# Reading a Binder Against an Arc Family DNA-Binding Protein

The target is an Arc family DNA-binding protein from Comamonas.

Target sequence: METKQPQDTESRHADKYIVRFPDGMRNKLKAEAKANNRTLNAEIVARLAASLVAGSMDLSDADLKTSMEIMREEFEYGKRFARAQLLLSVYQDQALLVRRRLDRELQLAEHLKAQLDQATIHDDEAAPRIARELKDTQYWLQRTQLEYEQTQKDIADTQRELEHARQCLNNPTE

Starting binder sequence: MFEKLEEKAEKIIKKFKSKLKELLKELDKLDDIEIDKELYKILLKAIKEFFKVVIALDEIIDKEFKKKLKKK

Everything said here about structure and binding is computed from modeled complexes, and none of it has been tested in the lab.

## 1. E10L + L24I + I55L

Start with three positions on the binder's two helices. E10, on helix 1, packs against the target's R101 and forms a salt bridge with it, though it also sits near the target's E147, a like charge. L24, further along helix 1, packs on the target's R83. I55, on helix 2, rests on the target's L96 and L97. Hypothetically, would E10L + L24I + I55L make this binder worse at binding the target, or better?

Worse, by prediction, so the starting design remains the best design so far. L10 finds no steady partner, and the binder's E6 loses its packing on R101 as well. I24 actually reaches more of the target, touching R83, L86 and L87, while L55 keeps L96 but lets go of L97. One plausible cost is the lost charge pairing at R101, though three mutations arrived together and none can be singled out.

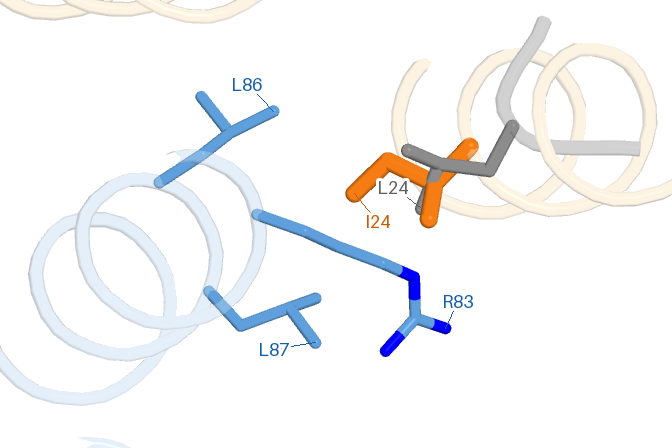
Close-up of L24I, with the old side chain in gray, the new one in orange and the target's R83, L86 and L87 in blue. These views use one predicted model apiece and draw its polar contacts as dashes; the text counts only contacts that most of the models share.

## 2. E10I + K17A + I33E

E10 returns, with its salt bridge to the target's R101. K17, on helix 1, packs on the target's V90 and hydrogen-bonds to its Q94. I33, near the start of helix 2, packs on the target's F75. What is E10I + K17A + I33E likely to do to binding?

Likely diminish it, the model says; the best design so far is unchanged. I10 and E33 hold nothing steadily, and A17 only grazes the target's L97. The whole binder shifts: K14 moves up against R101, positive beside positive, while E6 loses both R101 and R104, and L24 loses R83. Alanine's short, nonpolar side chain cannot replace lysine's hydrogen bond, which may be part of the trouble, but the shift blurs any accounting by residue.

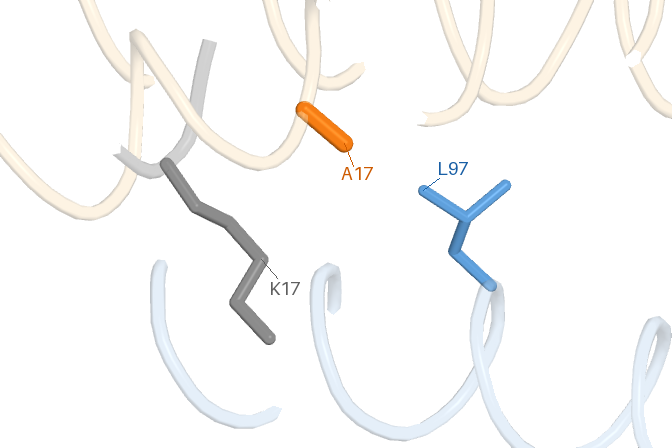
Close-up of K17A, with the old binder laid onto the new pose and the target's L97 drawn.

## 3. E3Q + I33R + D36N

Near the front of helix 1, E3 packs on the target's W140. On helix 2, I33 packs on F75, and D36 lightly touches F75 and K79, both on the target. Were the binder to carry E3Q + I33R + D36N, how would it fare relative to the best design so far?

Likely much worse, so nothing is carried forward. The model does not settle on a trustworthy placement for this variant, and its new contacts cannot be read. What can be said is that two negative charges vanish and a positive one appears, on a binder facing many target arginines and lysines. That change in charge may be unfavorable, but it remains a guess.

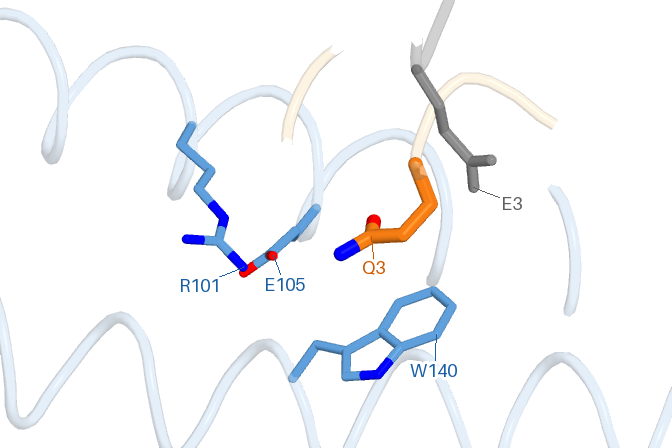
Close-up of E3Q, with the target's R101, E105 and W140 drawn.

## 4. K21Y + I33E + D36N

K21, on helix 1, has no steady contact with the target. I33 packs on the target's F75, and D36 just touches F75 and K79. Suppose someone swapped in K21Y + I33E + D36N. Would that be an upgrade for binding?

Yes, a predicted upgrade, and all three mutations are carried into the new best design so far. Y21 now packs on the target's L87 and hydrogen-bonds to its Y91. E33 still packs on F75, and N36 settles more firmly against F75 and K79. Nearby, the binder's L20 and L24 gain contact with the target's L86, while L44 gives it up. Tyrosine offers both an aromatic ring and a polar hydroxyl, which probably suits a spot holding a leucine and another tyrosine. Still, the gain belongs to the trio.

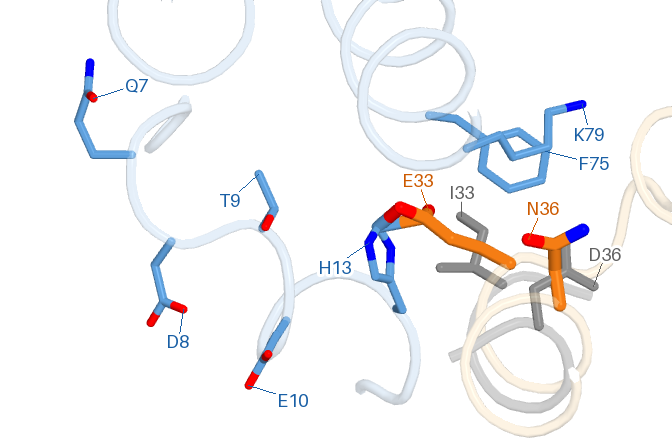
Close-up of I33E and D36N, with the target's Q7, D8, T9, E10, H13, F75 and K79 drawn.

## 5. L20G + E34L + F65Q

L20, on helix 1, now packs on the target's L86. E34, on helix 2, has no steady contact. F65, toward the far end of helix 2, packs on the target's R104, Q107 and L108. Does the L20G + E34L + F65Q variant outperform the best design so far at binding?

No, it is predicted to underperform by a wide margin, and the best design stays put. The modeled placement is too uncertain to say what the new residues touch. Two of the swaps strip hydrophobic bulk from positions that were packing on the target, and that is a reasonable suspect, though the variant cannot tell us which loss matters more.

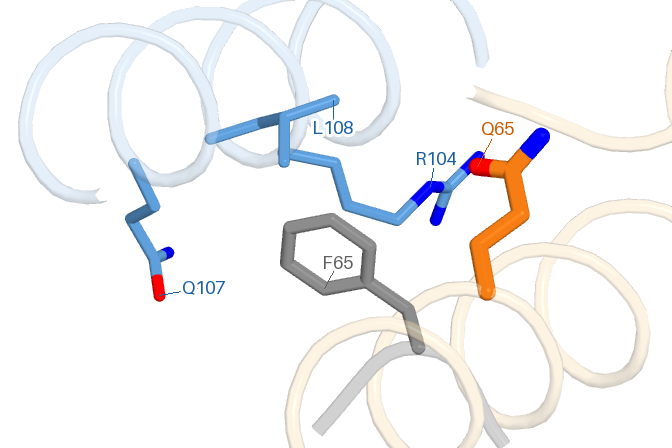
Close-up of F65Q, laid onto the earlier design's pose, with the target's R104, Q107 and L108 drawn.

## 6. E6Y + K17M + L27Q

E6, on helix 1, packs on the target's R101 and forms a salt bridge with R104. K17 packs on V90 and Q94 of the target and hydrogen-bonds to the latter. L27, near the end of helix 1, just brushes the target's K79. What is the impact of E6Y + K17M + L27Q on the binding strength of this binder?

Predicted binding strength falls sharply, and the best design so far is kept. Y6 still packs on R101 but has no salt bridge; M17 still packs on V90 but has no hydrogen bond to Q94; Q27 touches nothing steadily. Elsewhere Y21 loses L87, L43 loses L86 and I55 loses L96. Tyrosine and methionine keep some packing but lack the charges they replace, which may explain part of the drop.

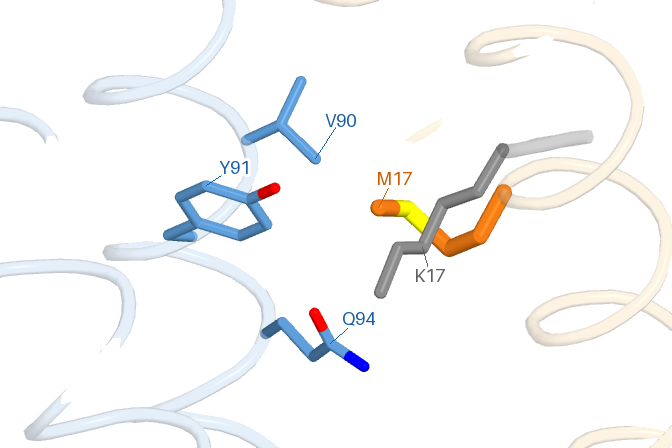
Close-up of K17M, with the target's V90, Y91 and Q94 drawn.

## 7. Y21V + L24W + K71S

Y21 packs on the target's L87 and hydrogen-bonds to Y91. L24, one helical turn on, packs on the target's R83, L86 and L87. K71, in the tail, has no steady contact. Hypothetically, would Y21V + L24W + K71S make this binder better at binding the target, or worse?

Much worse, by prediction, and the best design so far stands. V21 loses both of tyrosine's contacts. W24 keeps R83 and L86 but drops L87, and S71 is as idle as the lysine was. The binder's L20 also leaves L86, while L44 picks it up. Valine has no polar group in its side chain to restore the hydrogen bond, a likely cost, though the larger tryptophan may contribute too.

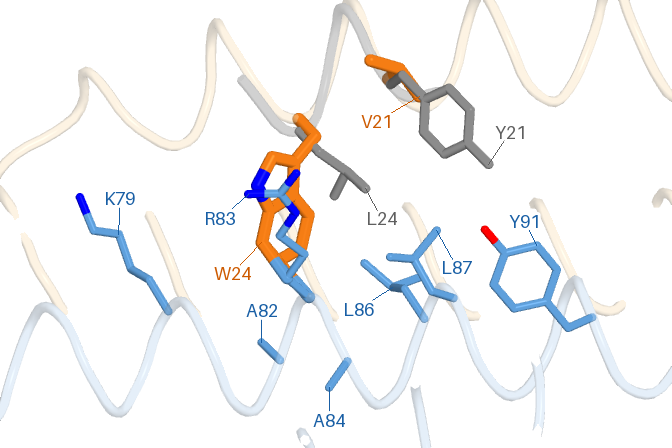
Close-up of Y21V and L24W, with the target's K79, A82, R83, A84, L86, L87 and Y91 drawn.

## 8. A9E + L44F + I55F

A9, on helix 1, has no steady contact. On helix 2, L44 lightly touches the target's L86 and S89, and I55 packs on L96 and L97. What is A9E + L44F + I55F likely to do to binding?

Likely enhance it, according to the model, and all three mutations join the new best design so far. F44 packs properly on L86 and S89. F55 keeps both leucines and adds the target's D93. E9 merely brushes L97 and R101. Around them, F2 gains L108, E10 now bridges to the target's R143, and I13 gains Q94, while K17 loses V90 and F65 loses L108. The larger aromatic side chains probably cover more of the target's leucine-rich surface, although the three changes are not separated.

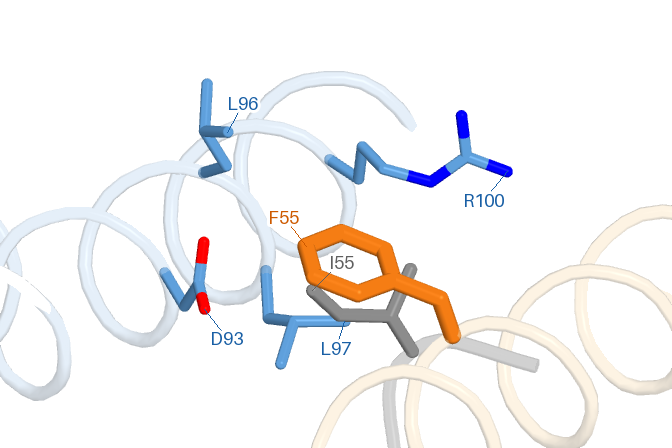
Close-up of I55F, with the target's D93, L96, L97 and R100 drawn.

## 9. K17E + L24S + I61N

K17 hydrogen-bonds to the target's Q94. L24 packs on the target's R83, L86 and L87. I61, on helix 2, packs on the target's R104. Were the binder to carry K17E + L24S + I61N, how would it fare against the best design so far?

Likely worse, so the best design is unchanged. E17 does well on paper, holding the hydrogen bond to Q94 and packing on V90. S24, however, keeps only R83, and N61 barely meets R104. Y21 loses both L87 and Y91, though F65 regains L108. Serine is too small and polar to replace leucine's hydrophobic contact, which is the likeliest weakness here.

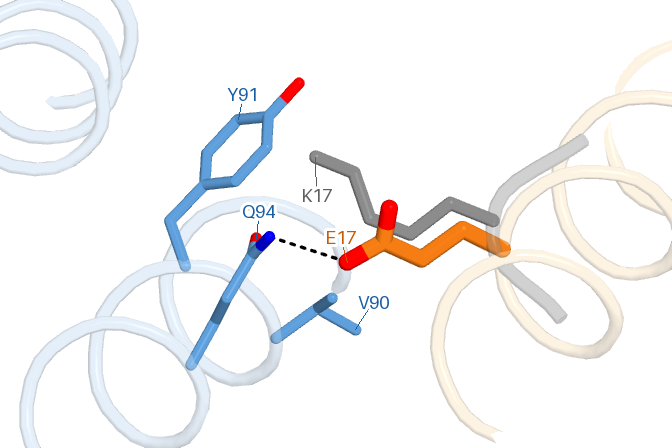
Close-up of K17E, with the target's V90, Y91 and Q94 drawn.

## 10. Y21V + L30K + L43Q

Y21 again holds the target's L87 and Y91. L30, in the loop between the helices, skims F75 and K79 of the target. L43, on helix 2, packs on its L86. Suppose someone swapped in Y21V + L30K + L43Q. Would that be an upgrade for binding?

No, a predicted downgrade, and the best design so far remains. V21 has no steady contact, K30 skims the same two residues as before, and Q43 still packs on L86. L20 loses L86, and D28 loses its salt bridge with the target's K79, while D62 gains one with R100. Losing tyrosine's ring and hydroxyl is again a fair suspect, but valine at this position has only been seen alongside other changes.

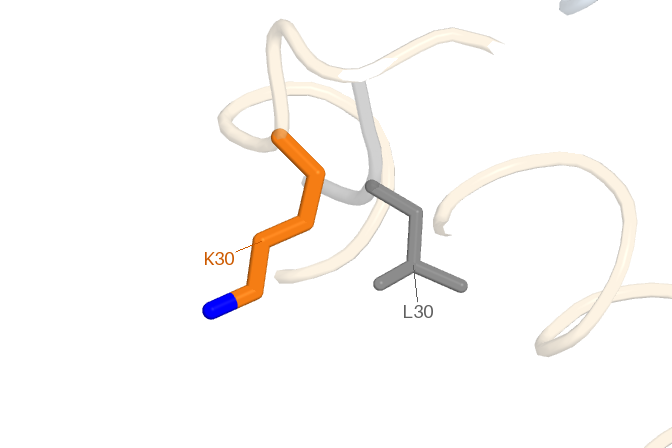
Close-up of L30K, where no target residue is near enough to be drawn.

## 11. I13V + Y40F + K71D

I13, on helix 1, packs on the target's Q94. Y40, on helix 2, packs on the target's A82, R83 and L86. K71 points at nothing in particular. Does the I13V + Y40F + K71D variant outperform the best design so far at binding?

No, the two are predicted to perform about alike, and the mutations are not carried forward. V13 only brushes Q94 and L97, F40 keeps all three of its neighbors, and D71 remains without a partner. K48 loses its salt bridge with D93, while K17 gains packing on Y91. Phenylalanine retains tyrosine's ring, so the hydroxyl at position 40 is probably not doing much.

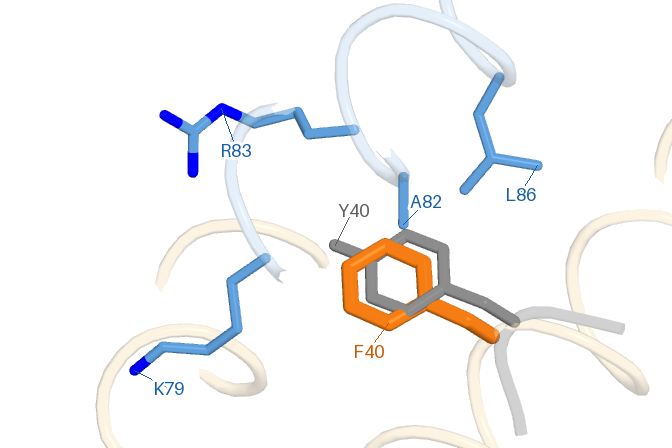
Close-up of Y40F, with the target's K79, A82, R83 and L86 drawn.

## 12. E10I + L30V + K66Q

In the current design E10 bridges to the target's R143 while lying near E147, a like charge. L30 skims F75 and K79 of the target, and K66, on helix 2, has no steady contact. What is the impact of E10I + L30V + K66Q on the binding strength of this binder?

Predicted binding strength is essentially unaffected, and the best design so far stays as it is. I10 packs on R101 instead of pairing with R143, V30 behaves like the leucine, and Q66 gains a hydrogen bond to the target's Q107. F65 regains L108, but F2 loses it and I13 loses Q94. The gains and losses may simply offset one another.

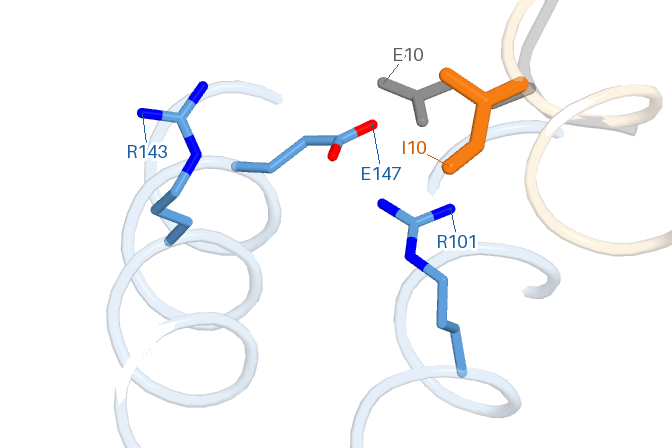
Close-up of E10I, with the target's R101, R143 and E147 drawn.

## 13. E6D + D32E + D58W

Here are three acidic residues. E6 packs on the target's R101 and bridges to R104, with the like-charged E105 nearby. D32, in the loop, bridges to the target's R26. D58, on helix 2, packs on L97 and R100 and bridges to both R100 and R104. Hypothetically, would E6D + D32E + D58W make this binder worse at binding the target, or better?

Far worse, by prediction, so the best design so far holds. The model offers no dependable placement, and the new contacts stay unknown. E6D and D32E preserve charge, whereas tryptophan at 58 has none to offer two arginines. That makes D58W the natural suspect, but not a proven one.

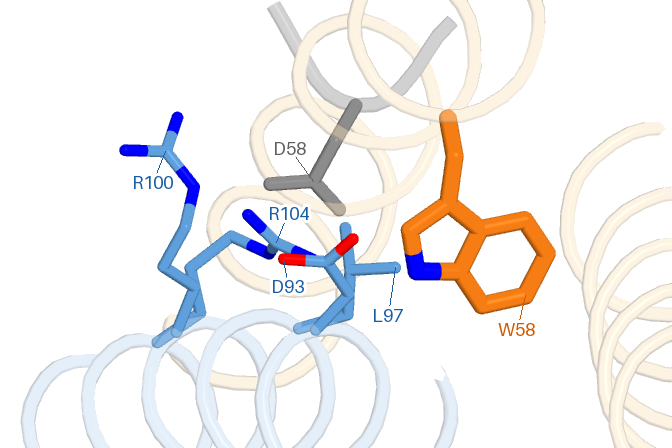
Close-up of D58W, laid onto the earlier design's pose, with the target's D93, L97, R100 and R104 drawn.

## 14. Y40F + V54M + D62E

Y40 packs on A82, R83 and L86 of the target. V54, on helix 2, packs on its L97, and D62, two turns later, bridges to its R104. What is Y40F + V54M + D62E likely to do to binding?

Likely nothing much, in the model's estimate, and the best design so far is retained. F40 keeps all its neighbors, E62 keeps the bridge to R104, and M54 slips to a light touch on L97. E6 gains a salt bridge with R101. These are conservative swaps, preserving the ring at 40 and the negative charge at 62, which fits the flat result.

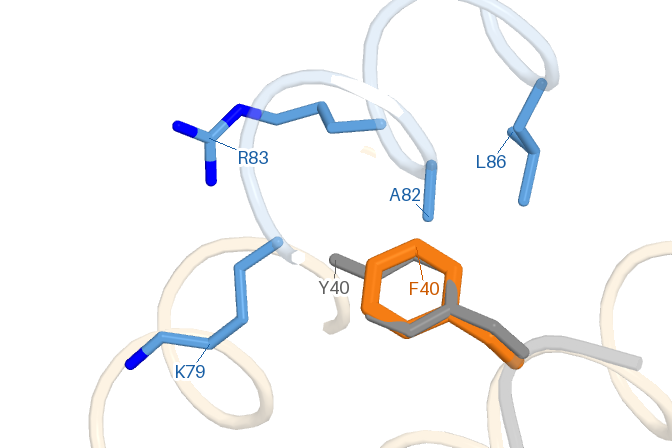
Close-up of Y40F, with the target's K79, A82, R83 and L86 drawn.

## 15. L27D + K48Y + F55L

L27 brushes the target's K79. K48, on helix 2, hydrogen-bonds to S89 and bridges to D93. F55 packs on D93, L96 and L97, all on the target. Were the binder to carry L27D + K48Y + F55L, how would it fare relative to the best design so far?

Likely much worse, and the best design is left unchanged. Again the modeled pose is too unsure to reveal what the new residues touch. Leucine at 55 gives up the aromatic ring that covered this patch, which may contribute, but the other two mutations could matter as much.

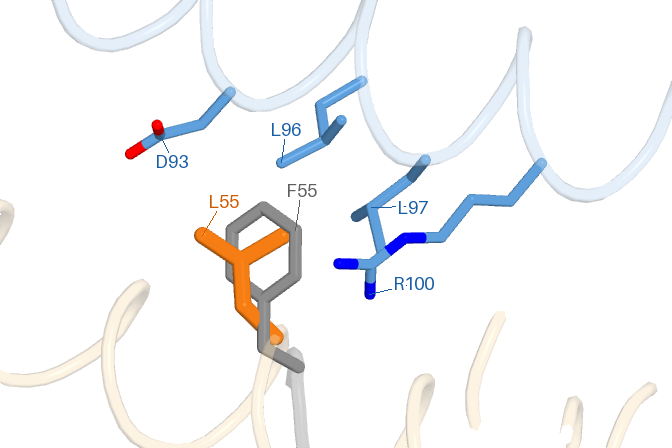
Close-up of F55L, with the target's D93, L96, L97 and R100 drawn.

## The best design, and what this target wants

The best design overall is the one reached with A9E + L44F + I55F, on top of K21Y + I33E + D36N. It is predicted to bind far better than the starting design.

Final binder sequence: MFEKLEEKEEKIIKKFKSKLYELLKELDKLDDEEINKELYKILFKAIKEFFKVVFALDEIIDKEFKKKLKKK

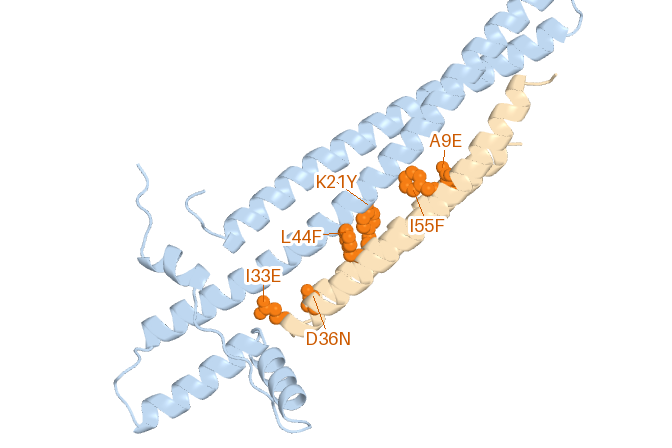
The whole final complex, with the target in pale blue, the binder in pale orange and the side chains that differ from the start as orange spheres.

What, then, do the predictions favor? Along the middle of the interface, hydrophobic side chains that cover the target's leucines. Positions 44 and 55 seem to welcome phenylalanine, and 55 fared worse with leucine in both variants that tried it. Leucine looks preferable at 24, where isoleucine, tryptophan and serine all came with losses. An aromatic ring suffices at 40, with or without its hydroxyl. Tyrosine suits 21, where valine twice accompanied a decline.

Toward the target's arginines, acidic side chains are favored: E6, D58 and D62 all pair with them, and 62 accepts either acid. Position 10 is more forgiving, since isoleucine there cost nothing noticeable in the later design. At 17, a side chain that can hydrogen-bond to the target's Q94 looks sensible, though even glutamate, which kept that bond, sat in a losing variant.

The things to avoid are trading hydrophobic bulk for small or polar groups where the binder meets leucines, and removing negative charge opposite arginines. Hold these lessons loosely: every mutation came in company, so each is a predicted tendency, not an isolated effect.